Biochemist: The target is a glutaredoxin family protein from Rhodocyclales, with this sequence: MAALRVLIHEWCHLCHDLLTDLAPVARELELSVEVVDLAGEPELEARWGEFVPVVMAGDKALCHYHLDADAVRAHFRNFR

The starting minibinder is: GLEEIVKEIKASPYKYAKKLFNAAIEVAEKEAPEYLEIFEELREIAQYFASRAAMYRLIAYIEEDEKLLKKVIEKFLN

Structure prediction before any mutation:
Amino acid sequence: MAALRVLIHEWCHLCHDLLTDLAPVARELELSVEVVDLAGEPELEARWGEFVPVVMAGDKALCHYHLDADAVRAHFRNFR
Amino acid sequence: GLEEIVKEIKASPYKYAKKLFNAAIEVAEKEAPEYLEIFEELREIAQYFASRAAMYRLIAYIEEDEKLLKKVIEKFLN
């Protein structure tokens, strides 16, 4: 099962909104979602902390702040 | 001491932000109402964007007022 990683901070309203919006898209595409809290990740926090929430596929950021469902679908079009 | 506690908070801002803001606002409500509006505004920014800058600005306010600093850290620890 292909996976998304979503970089967040725990105390983050925008992050929770994105995760709520992502759930049906991930289910549609049969993707697992790994939530990564940057509080314990100093290198990721330094690079991505100002942009959370970030939806990642591998090392590629597909979108940040707000879900871009079309970008996610486009990335995984061939993984069904 | 106080300085070591503040240093630890600054080193892990996202870990401690919620607890620090809650302590600061409770103290402001009871004993320093002149700070309440700005602390609540900073809390909204910190929570919405997960902003470390809003947290460091809160810390700057409380560090400049020794009585406020002592009370906020006491509440933060309890």

Structural biologist: Every structure and outcome here comes from computation, with nothing measured in a lab.

Biochemist: What does the first trial, Y14D/A17K/R43L/A46S, do to the binder's affinity?

Structural biologist: It is predicted to lower it. These substitutions put charges on helix 2 and remove one from helix 3. Neither design has a reliable placement on the target, so contacts cannot explain the drop. The starting design remains the parent, the best so far, on which each trial builds.

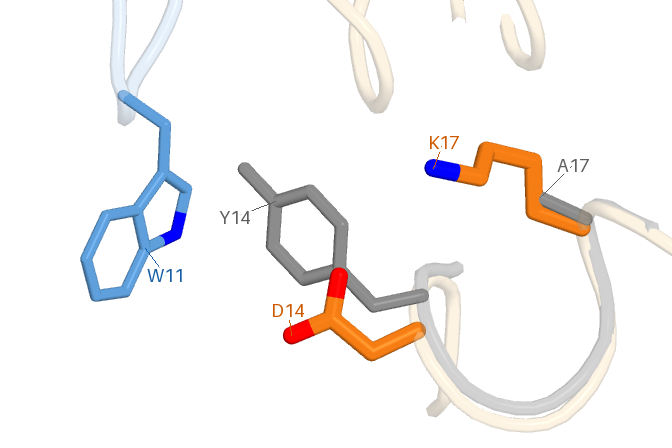
Y14D/A17K near target Trp11, with the old binder overlaid on the new pose, old side chains gray, new ones orange and target residues blue. In every panel, a dashed line is a polar contact in that particular model; the discussion ignores those that don't recur across predictions.

Biochemist: How would you categorise F21H?

Structural biologist: As about affinity-neutral in the prediction, and it is not kept. A more polar ring replaces phenylalanine on binder helix 2, and the binding mode stays uncertain.

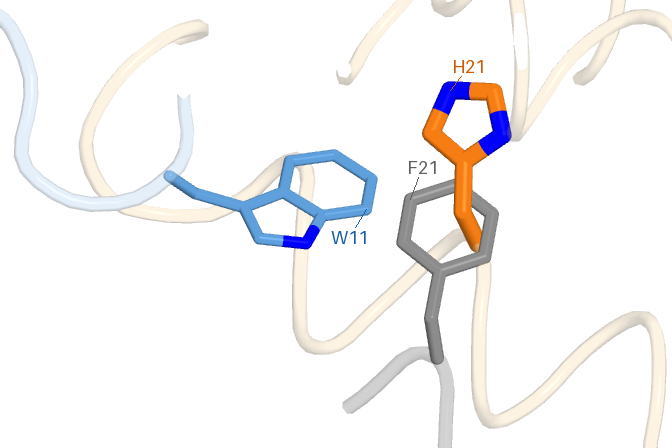
F21H beside target Trp11.

Biochemist: Would K18V/Q47H/A50Y bind better or worse than the parent?

Structural biologist: Worse, as modelled, so the parent stays. The binder loses a charge on helix 2 and gains rings on helix 3 and the following loop, with no dependable contacts to interpret.

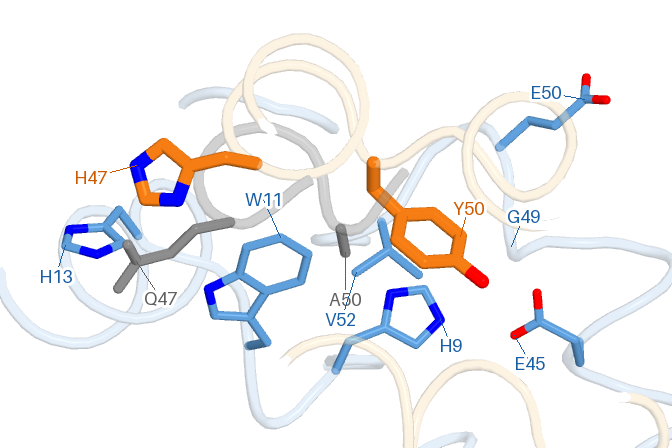
Q47H/A50Y with target His9, Trp11, His13 and Glu50.

Biochemist: Is Y14R/A17R/F21M/Q47E favourable or unfavourable for binding?

Structural biologist: Unfavourable, by prediction, and it is dropped. Binder helix 2 gives up aromatic rings and gains positive charge, while helix 3 gains an acid. The docking is too uncertain to say why that hurts.

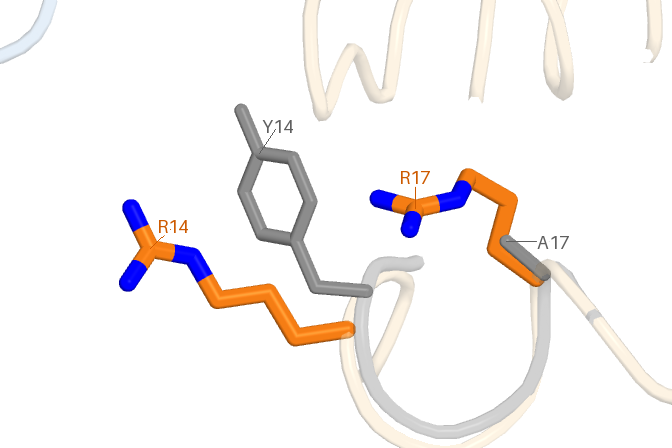
Y14R/A17R, with the old binder overlaid on the new pose.

Biochemist: How do you rate K18D for affinity?

Structural biologist: Negative, most likely, going by the prediction. It reverses a charge on binder helix 2, but no trustworthy complex shows what that charge faces. The lysine stays.

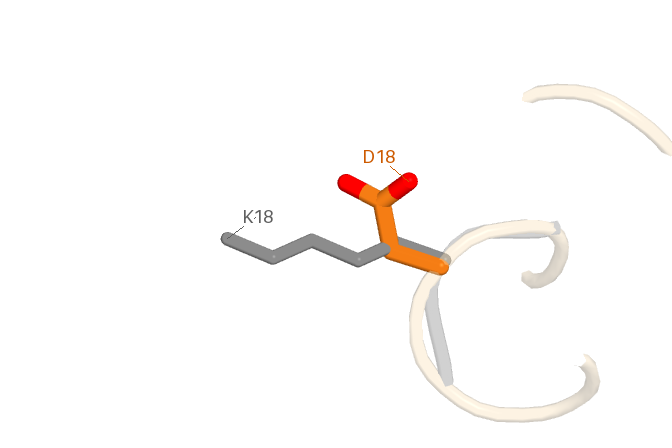
K18D, with the old binder overlaid on the new pose.

Biochemist: What does K18F/F21N/A46G do to affinity?

Structural biologist: It lowers the computed affinity and is discarded. Glycine could loosen binder helix 3, and asparagine removes hydrophobic bulk from helix 2, but without a settled pose the cause is unknown.

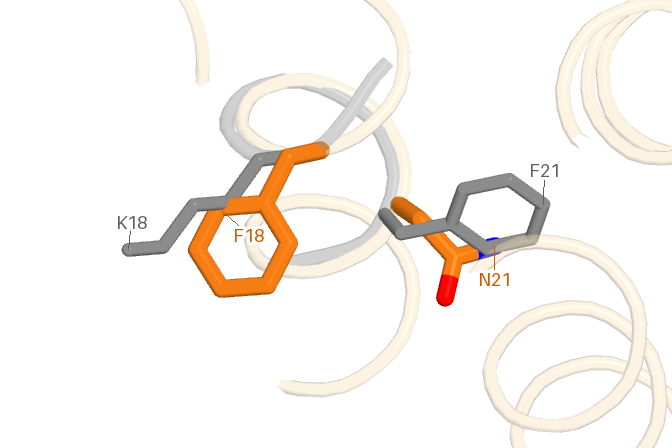
K18F/F21N, with the old binder overlaid on the new pose.

Biochemist: Which category does A46V/Q47Y/F49Y/A50S fall into?

Structural biologist: Affinity-enhancing, as predicted, and it becomes the parent. The binder now has a well-defined pose. On its helix 3, Val46 rests against target Trp11, and Tyr47 lies along target Trp11, Cys12 and His13, making a backbone-to-backbone hydrogen bond with that histidine. Binder Tyr49 just grazes target Leu14, while Ser50, in the binder's adjoining loop, hydrogen bonds to target His9. Larger nonpolar surfaces plausibly suit the target's broad indole ring, though no single substitution can take the credit.

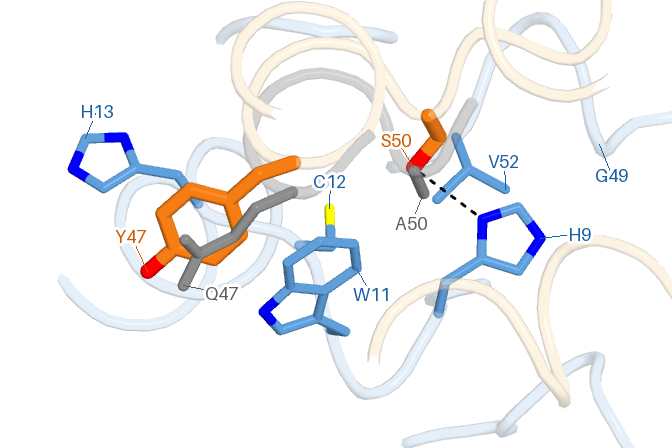
Q47Y/A50S with target His9, Trp11, Cys12 and His13.

Biochemist: Would Y14N/R43I/Y47T/Y48A bind better or worse than this parent?

Structural biologist: Far worse, in the prediction, so it is rejected. In the parent, binder Tyr14 lies against target His9, Glu45 and Gly49, binder Arg43 and Tyr47 against target Trp11, and binder Tyr48 against target His13. Shrinking the tyrosines probably removes much of that packing, and the variant has no reliable pose.

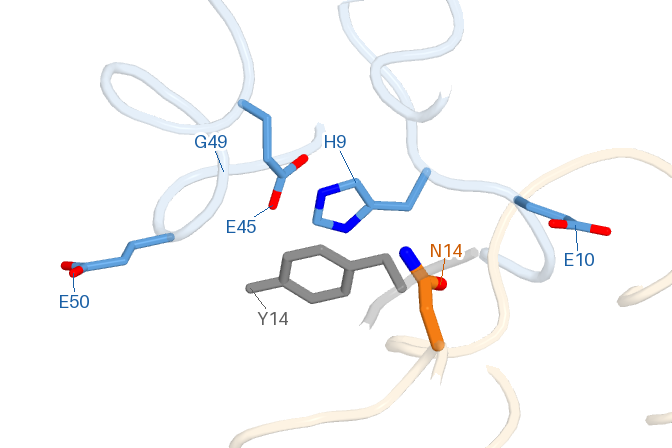
Y14N with target His9, Glu45, Gly49 and Glu50.

Biochemist: Is S12R favourable or unfavourable?

Structural biologist: Strongly favourable for predicted binding, and it is carried forward. Ser12, in the binder loop before helix 2, has no persistent contact. Arginine there forms a salt bridge with target Glu45, hydrogen bonds to the backbone of target Ala39 and leans on target Pro42. Its length and positive tip seem to engage a patch that serine cannot reach. Elsewhere, binder Ser50 gains a hydrogen bond to the backbone of target Val52, while binder Arg52 loses its salt bridge with target Glu50.

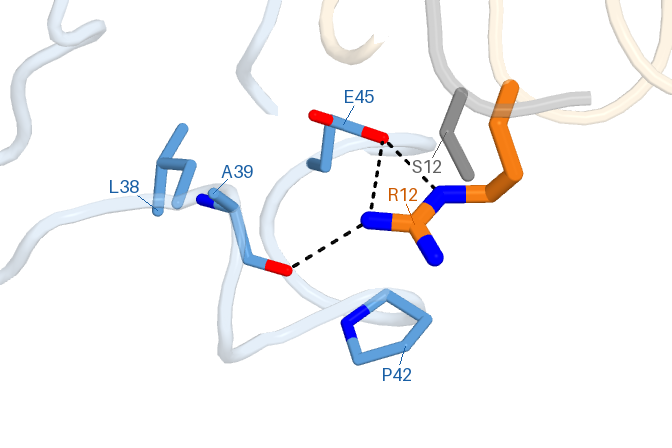
S12R with target Leu38, Ala39, Pro42 and Glu45.

Biochemist: What is your rating of R12N/Y47G/Y48R/Y49R?

Structural biologist: Strongly negative for computed affinity, so the parent stands. The binder loses Arg12 together with the helix 3 rings that cover target Trp11, Cys12, His13 and Tyr65. No clear pose survives, perhaps because separate parts of the interface are stripped at once.

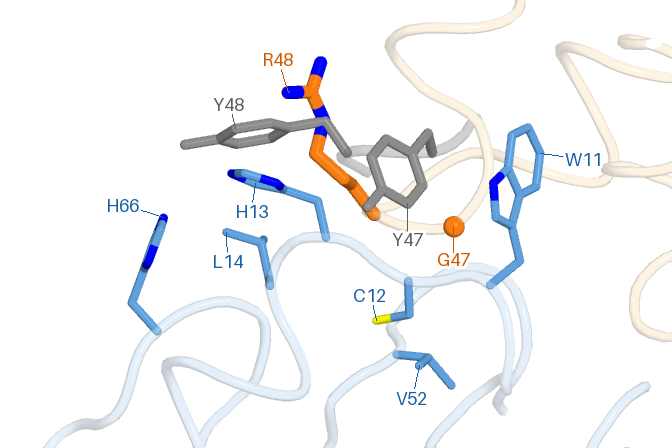
Y47G/Y48R overlaid on the parent's pose, with target Trp11, Cys12, His13 and Leu14.

Biochemist: What does Y14F do to affinity?

Structural biologist: It lowers it in the model, so tyrosine stays. Phenylalanine still fits against target His9, Glu45, Gly49 and Glu50, but lacks the hydroxyl that bonds to the backbone of target Glu50. That suggests the polar tip contributes in this parent.

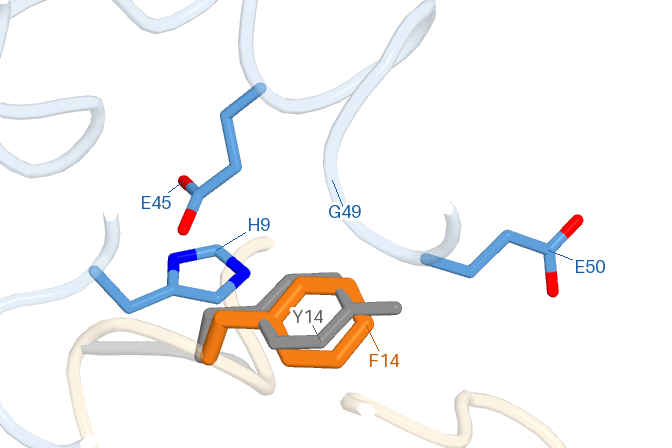
Y14F with target His9, Glu45, Gly49 and Glu50.

Biochemist: How would you categorise Y14T/A17F/V46L/Y48T?

Structural biologist: Sharply affinity-reducing, by prediction, and not kept. Threonines replace the packing rings of binder Tyr14 and Tyr48, while binder Ala17 and Val46, both against target Trp11, grow larger. The pose becomes uncertain, possibly through lost packing, crowding at the tryptophan, or both.

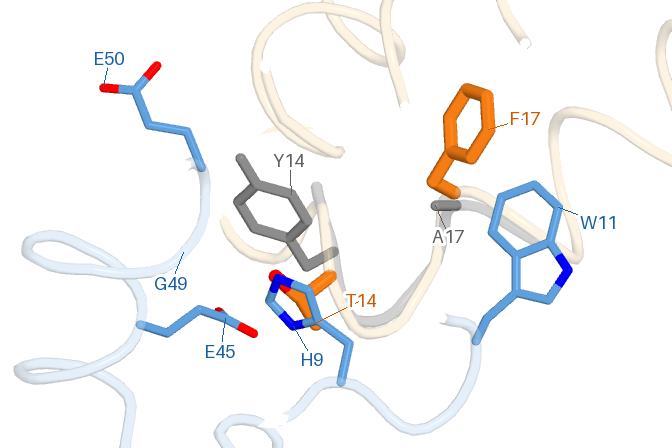
Y14T/A17F overlaid on the parent's pose, with target His9, Trp11 and Glu45.

Biochemist: Would Y14P/K18R/F21H/S50A bind better or worse?

Structural biologist: It is expected to bind far worse, and the parent is unchanged. Proline removes the binder's Tyr14 ring and may distort helix 2, and alanine lacks the hydroxyl that binder Ser50 offers target Val52. Binder Lys18 and Phe21, both touching target Trp11, change too. The variant has no dependable placement, and these effects cannot be separated.

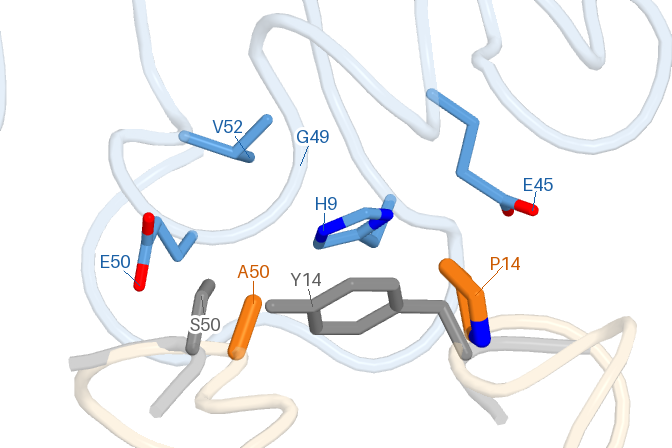
Y14P/S50A overlaid on the parent's pose, with target His9, Glu50 and Val52.

Biochemist: Is Y14H favourable or unfavourable?

Structural biologist: Very unfavourable for modelled binding, so it is dropped. Histidine keeps contact with target His9 but leaves target Glu45, Gly49 and Glu50. Binder Arg12 also loses target Pro42 and the Glu45 salt bridge, and binder Tyr49 its backbone hydrogen bond to target Tyr65. New contacts from binder Lys15, Ser50 and Arg52, to target Ala39, His9 and Glu50 respectively, do not compensate. The smaller, more polar ring apparently fills this site poorly.

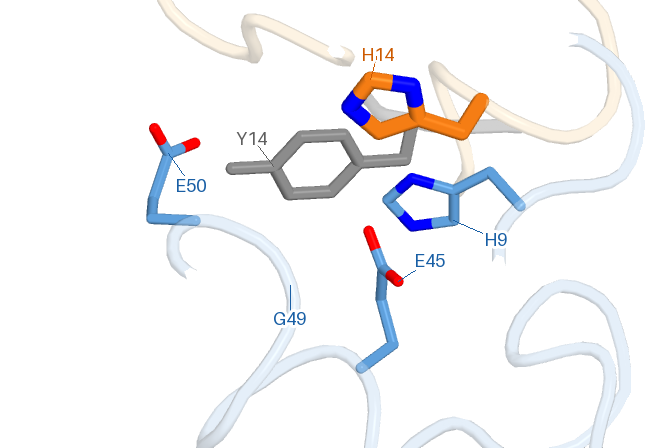
Y14H with target His9, Glu45, Gly49 and Glu50.

Biochemist: How do you rate F21H/Y48W/M55Q?

Structural biologist: Strongly positive for predicted affinity, and it becomes the parent. Binder Trp48 spans target His13 and Leu14, where tyrosine reaches only His13. Binder His21 gives up the phenylalanine's contact with target Trp11, and position 55, on binder helix 4, has no lasting contact before or after.

Elsewhere, binder Tyr14 gains packing and a backbone hydrogen bond with target Trp11 while losing its bond to target Glu50, so that bond seems dispensable here. Binder Lys15 meets target Ala39, and binder Lys18 and Arg43 no longer pack against target Trp11. The broader ring at position 48 is a tempting explanation, but it is never tried alone, and the neutral F21H result comes from a design with no settled pose.

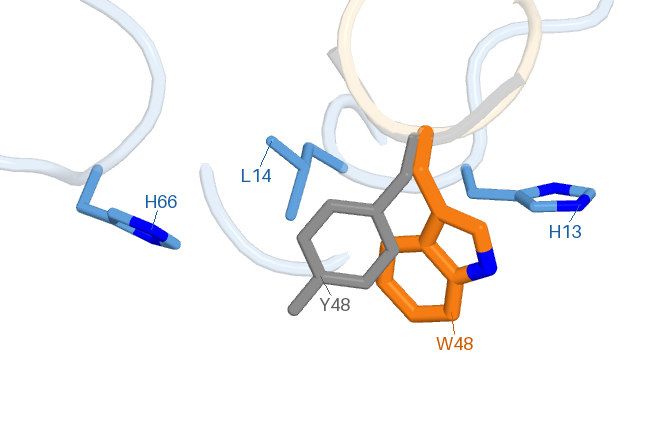
Y48W with target His13, Leu14 and His66.

Biochemist: What does Y14S/A17L/K18Y/V46H do to affinity?

Structural biologist: It greatly lowers the predicted affinity and is discarded. Serine cannot cover the surface that binder Tyr14 does. Binder Ala17 and Val46 sit against target Trp11 and binder Lys18 brushes it, so bulkier replacements may crowd that ring. No reliable pose remains to confirm this.

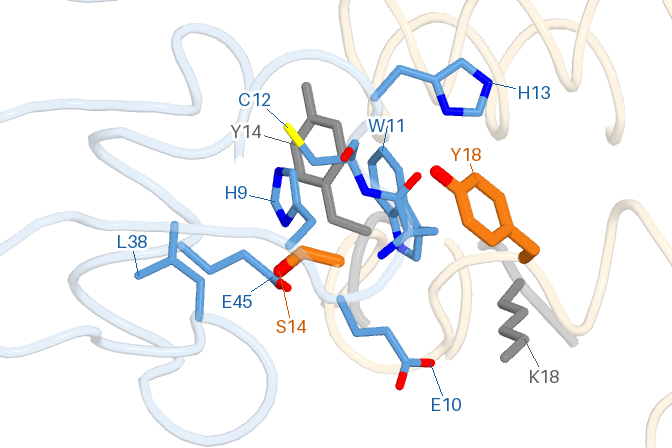
Y14S/K18Y overlaid on the parent's pose, with target His9, Glu10, Trp11 and Glu45.

Biochemist: Which category fits R12Q/Y14H/K15L/E44R?

Structural biologist: Heavily affinity-reducing, as computed, so the parent stays. The binder shifts on the target. Its Gln12 only skims target Gly40, with no salt bridge, and its His14 retains only target His9. Binder Leu15 still touches target Ala39 but loses the backbone hydrogen bond to target Glu45, and binder Arg44 lacks even the glutamate's faint contact with target His13.

Binder Lys18 and Arg43 return to target Trp11, and binder Trp48 trades packing on target Leu14 for a backbone hydrogen bond. Binder Tyr49 loses its bond to target Tyr65, and binder Ser50 its packing on target Glu50. Y14H is damaging alone in an earlier parent, so it probably contributes.

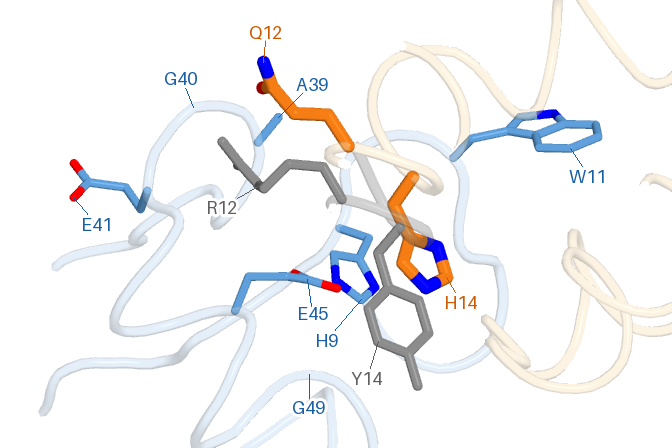
R12Q/Y14H with target His9, Ala39, Gly40 and Glu45.

Biochemist: Would K15S/W48N/Y49F bind better or worse than the parent?

Structural biologist: Far worse, as modelled, and it is not kept. The pose becomes unreliable. Asparagine is probably too small and polar to replace binder Trp48 over target His13 and Leu14. Binder Lys15 and Tyr49 hydrogen bond through their backbones, which replacements could preserve, but their packing on target Ala39 and Leu14 may also suffer.

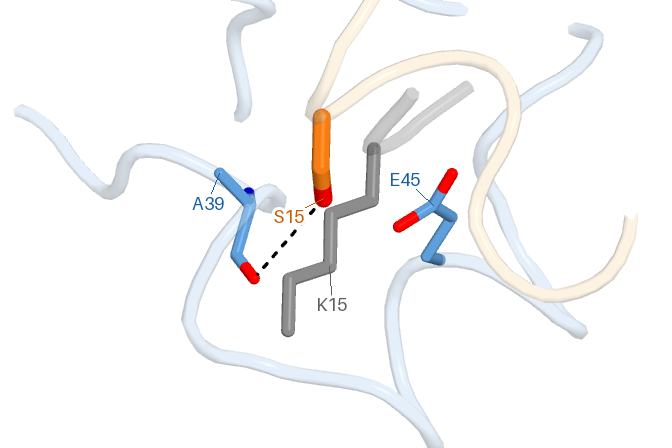
K15S with target Ala39 and Glu45.

Biochemist: Is R12K favourable or unfavourable?

Structural biologist: Very unfavourable for predicted binding, so arginine stays. Lysine keeps the charge, yet the binder no longer docks convincingly. Arginine's longer reach and flat guanidinium group probably let it bridge target Glu45 and the Ala39 backbone while lying on target Pro42, which lysine's amine would struggle to reproduce.

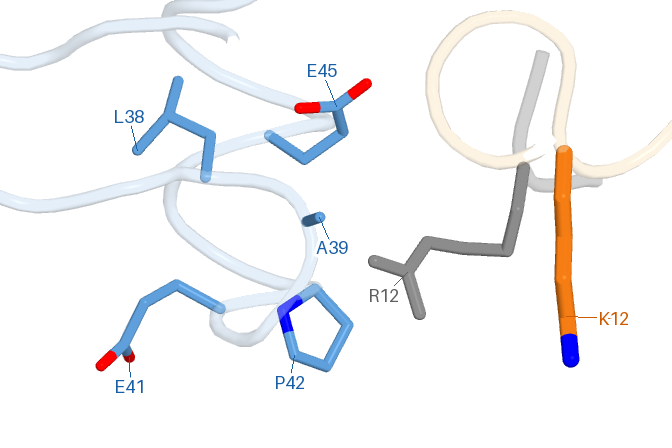
R12K with target Ala39, Glu41, Pro42 and Glu45.

Biochemist: Which design is best overall?

Structural biologist: The one carrying S12R/F21H/A46V/Q47Y/Y48W/F49Y/A50S/M55Q, which has a confidently modelled interface and is predicted to bind far better than the start: GLEEIVKEIKARPYKYAKKLHNAAIEVAEKEAPEYLEIFEELREIVYWYSSRAAQYRLIAYIEEDEKLLKKVIEKFLN

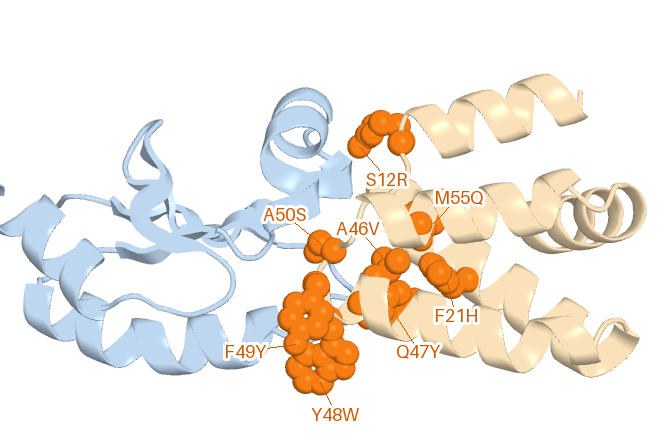
The whole final complex, with the target pale blue, the binder pale orange and side chains that differ from the start as orange spheres.

Biochemist: What does this target want from a binder?

Structural biologist: The predictions most clearly favour arginine at binder position 12, facing target Ala39, Pro42 and Glu45, and tyrosine at binder position 14, among target His9, Trp11, Glu45, Gly49 and Glu50. Single substitutions support both.

The rest is inferred from combined substitutions and modelled contacts. Target Trp11 appears to suit compact nonpolar neighbours, binder Ala17 and Val46. The target stretch from Trp11 to Leu14 favours an aromatic row, binder Tyr47, Trp48 and Tyr49. A small hydroxyl side chain, binder Ser50, reaches the backbone of target Val52. Binder Lys15 rests on target Ala39, and binder Arg52, never varied, pairs with target Glu50 again and bonds to the backbone of target Ala46.

The predictions argue against shrinking the interface rings and, less certainly, against adding bulk at binder positions 17 and 46. They also disfavour swaps that look conservative: lysine at binder position 12, and phenylalanine or especially histidine at position 14.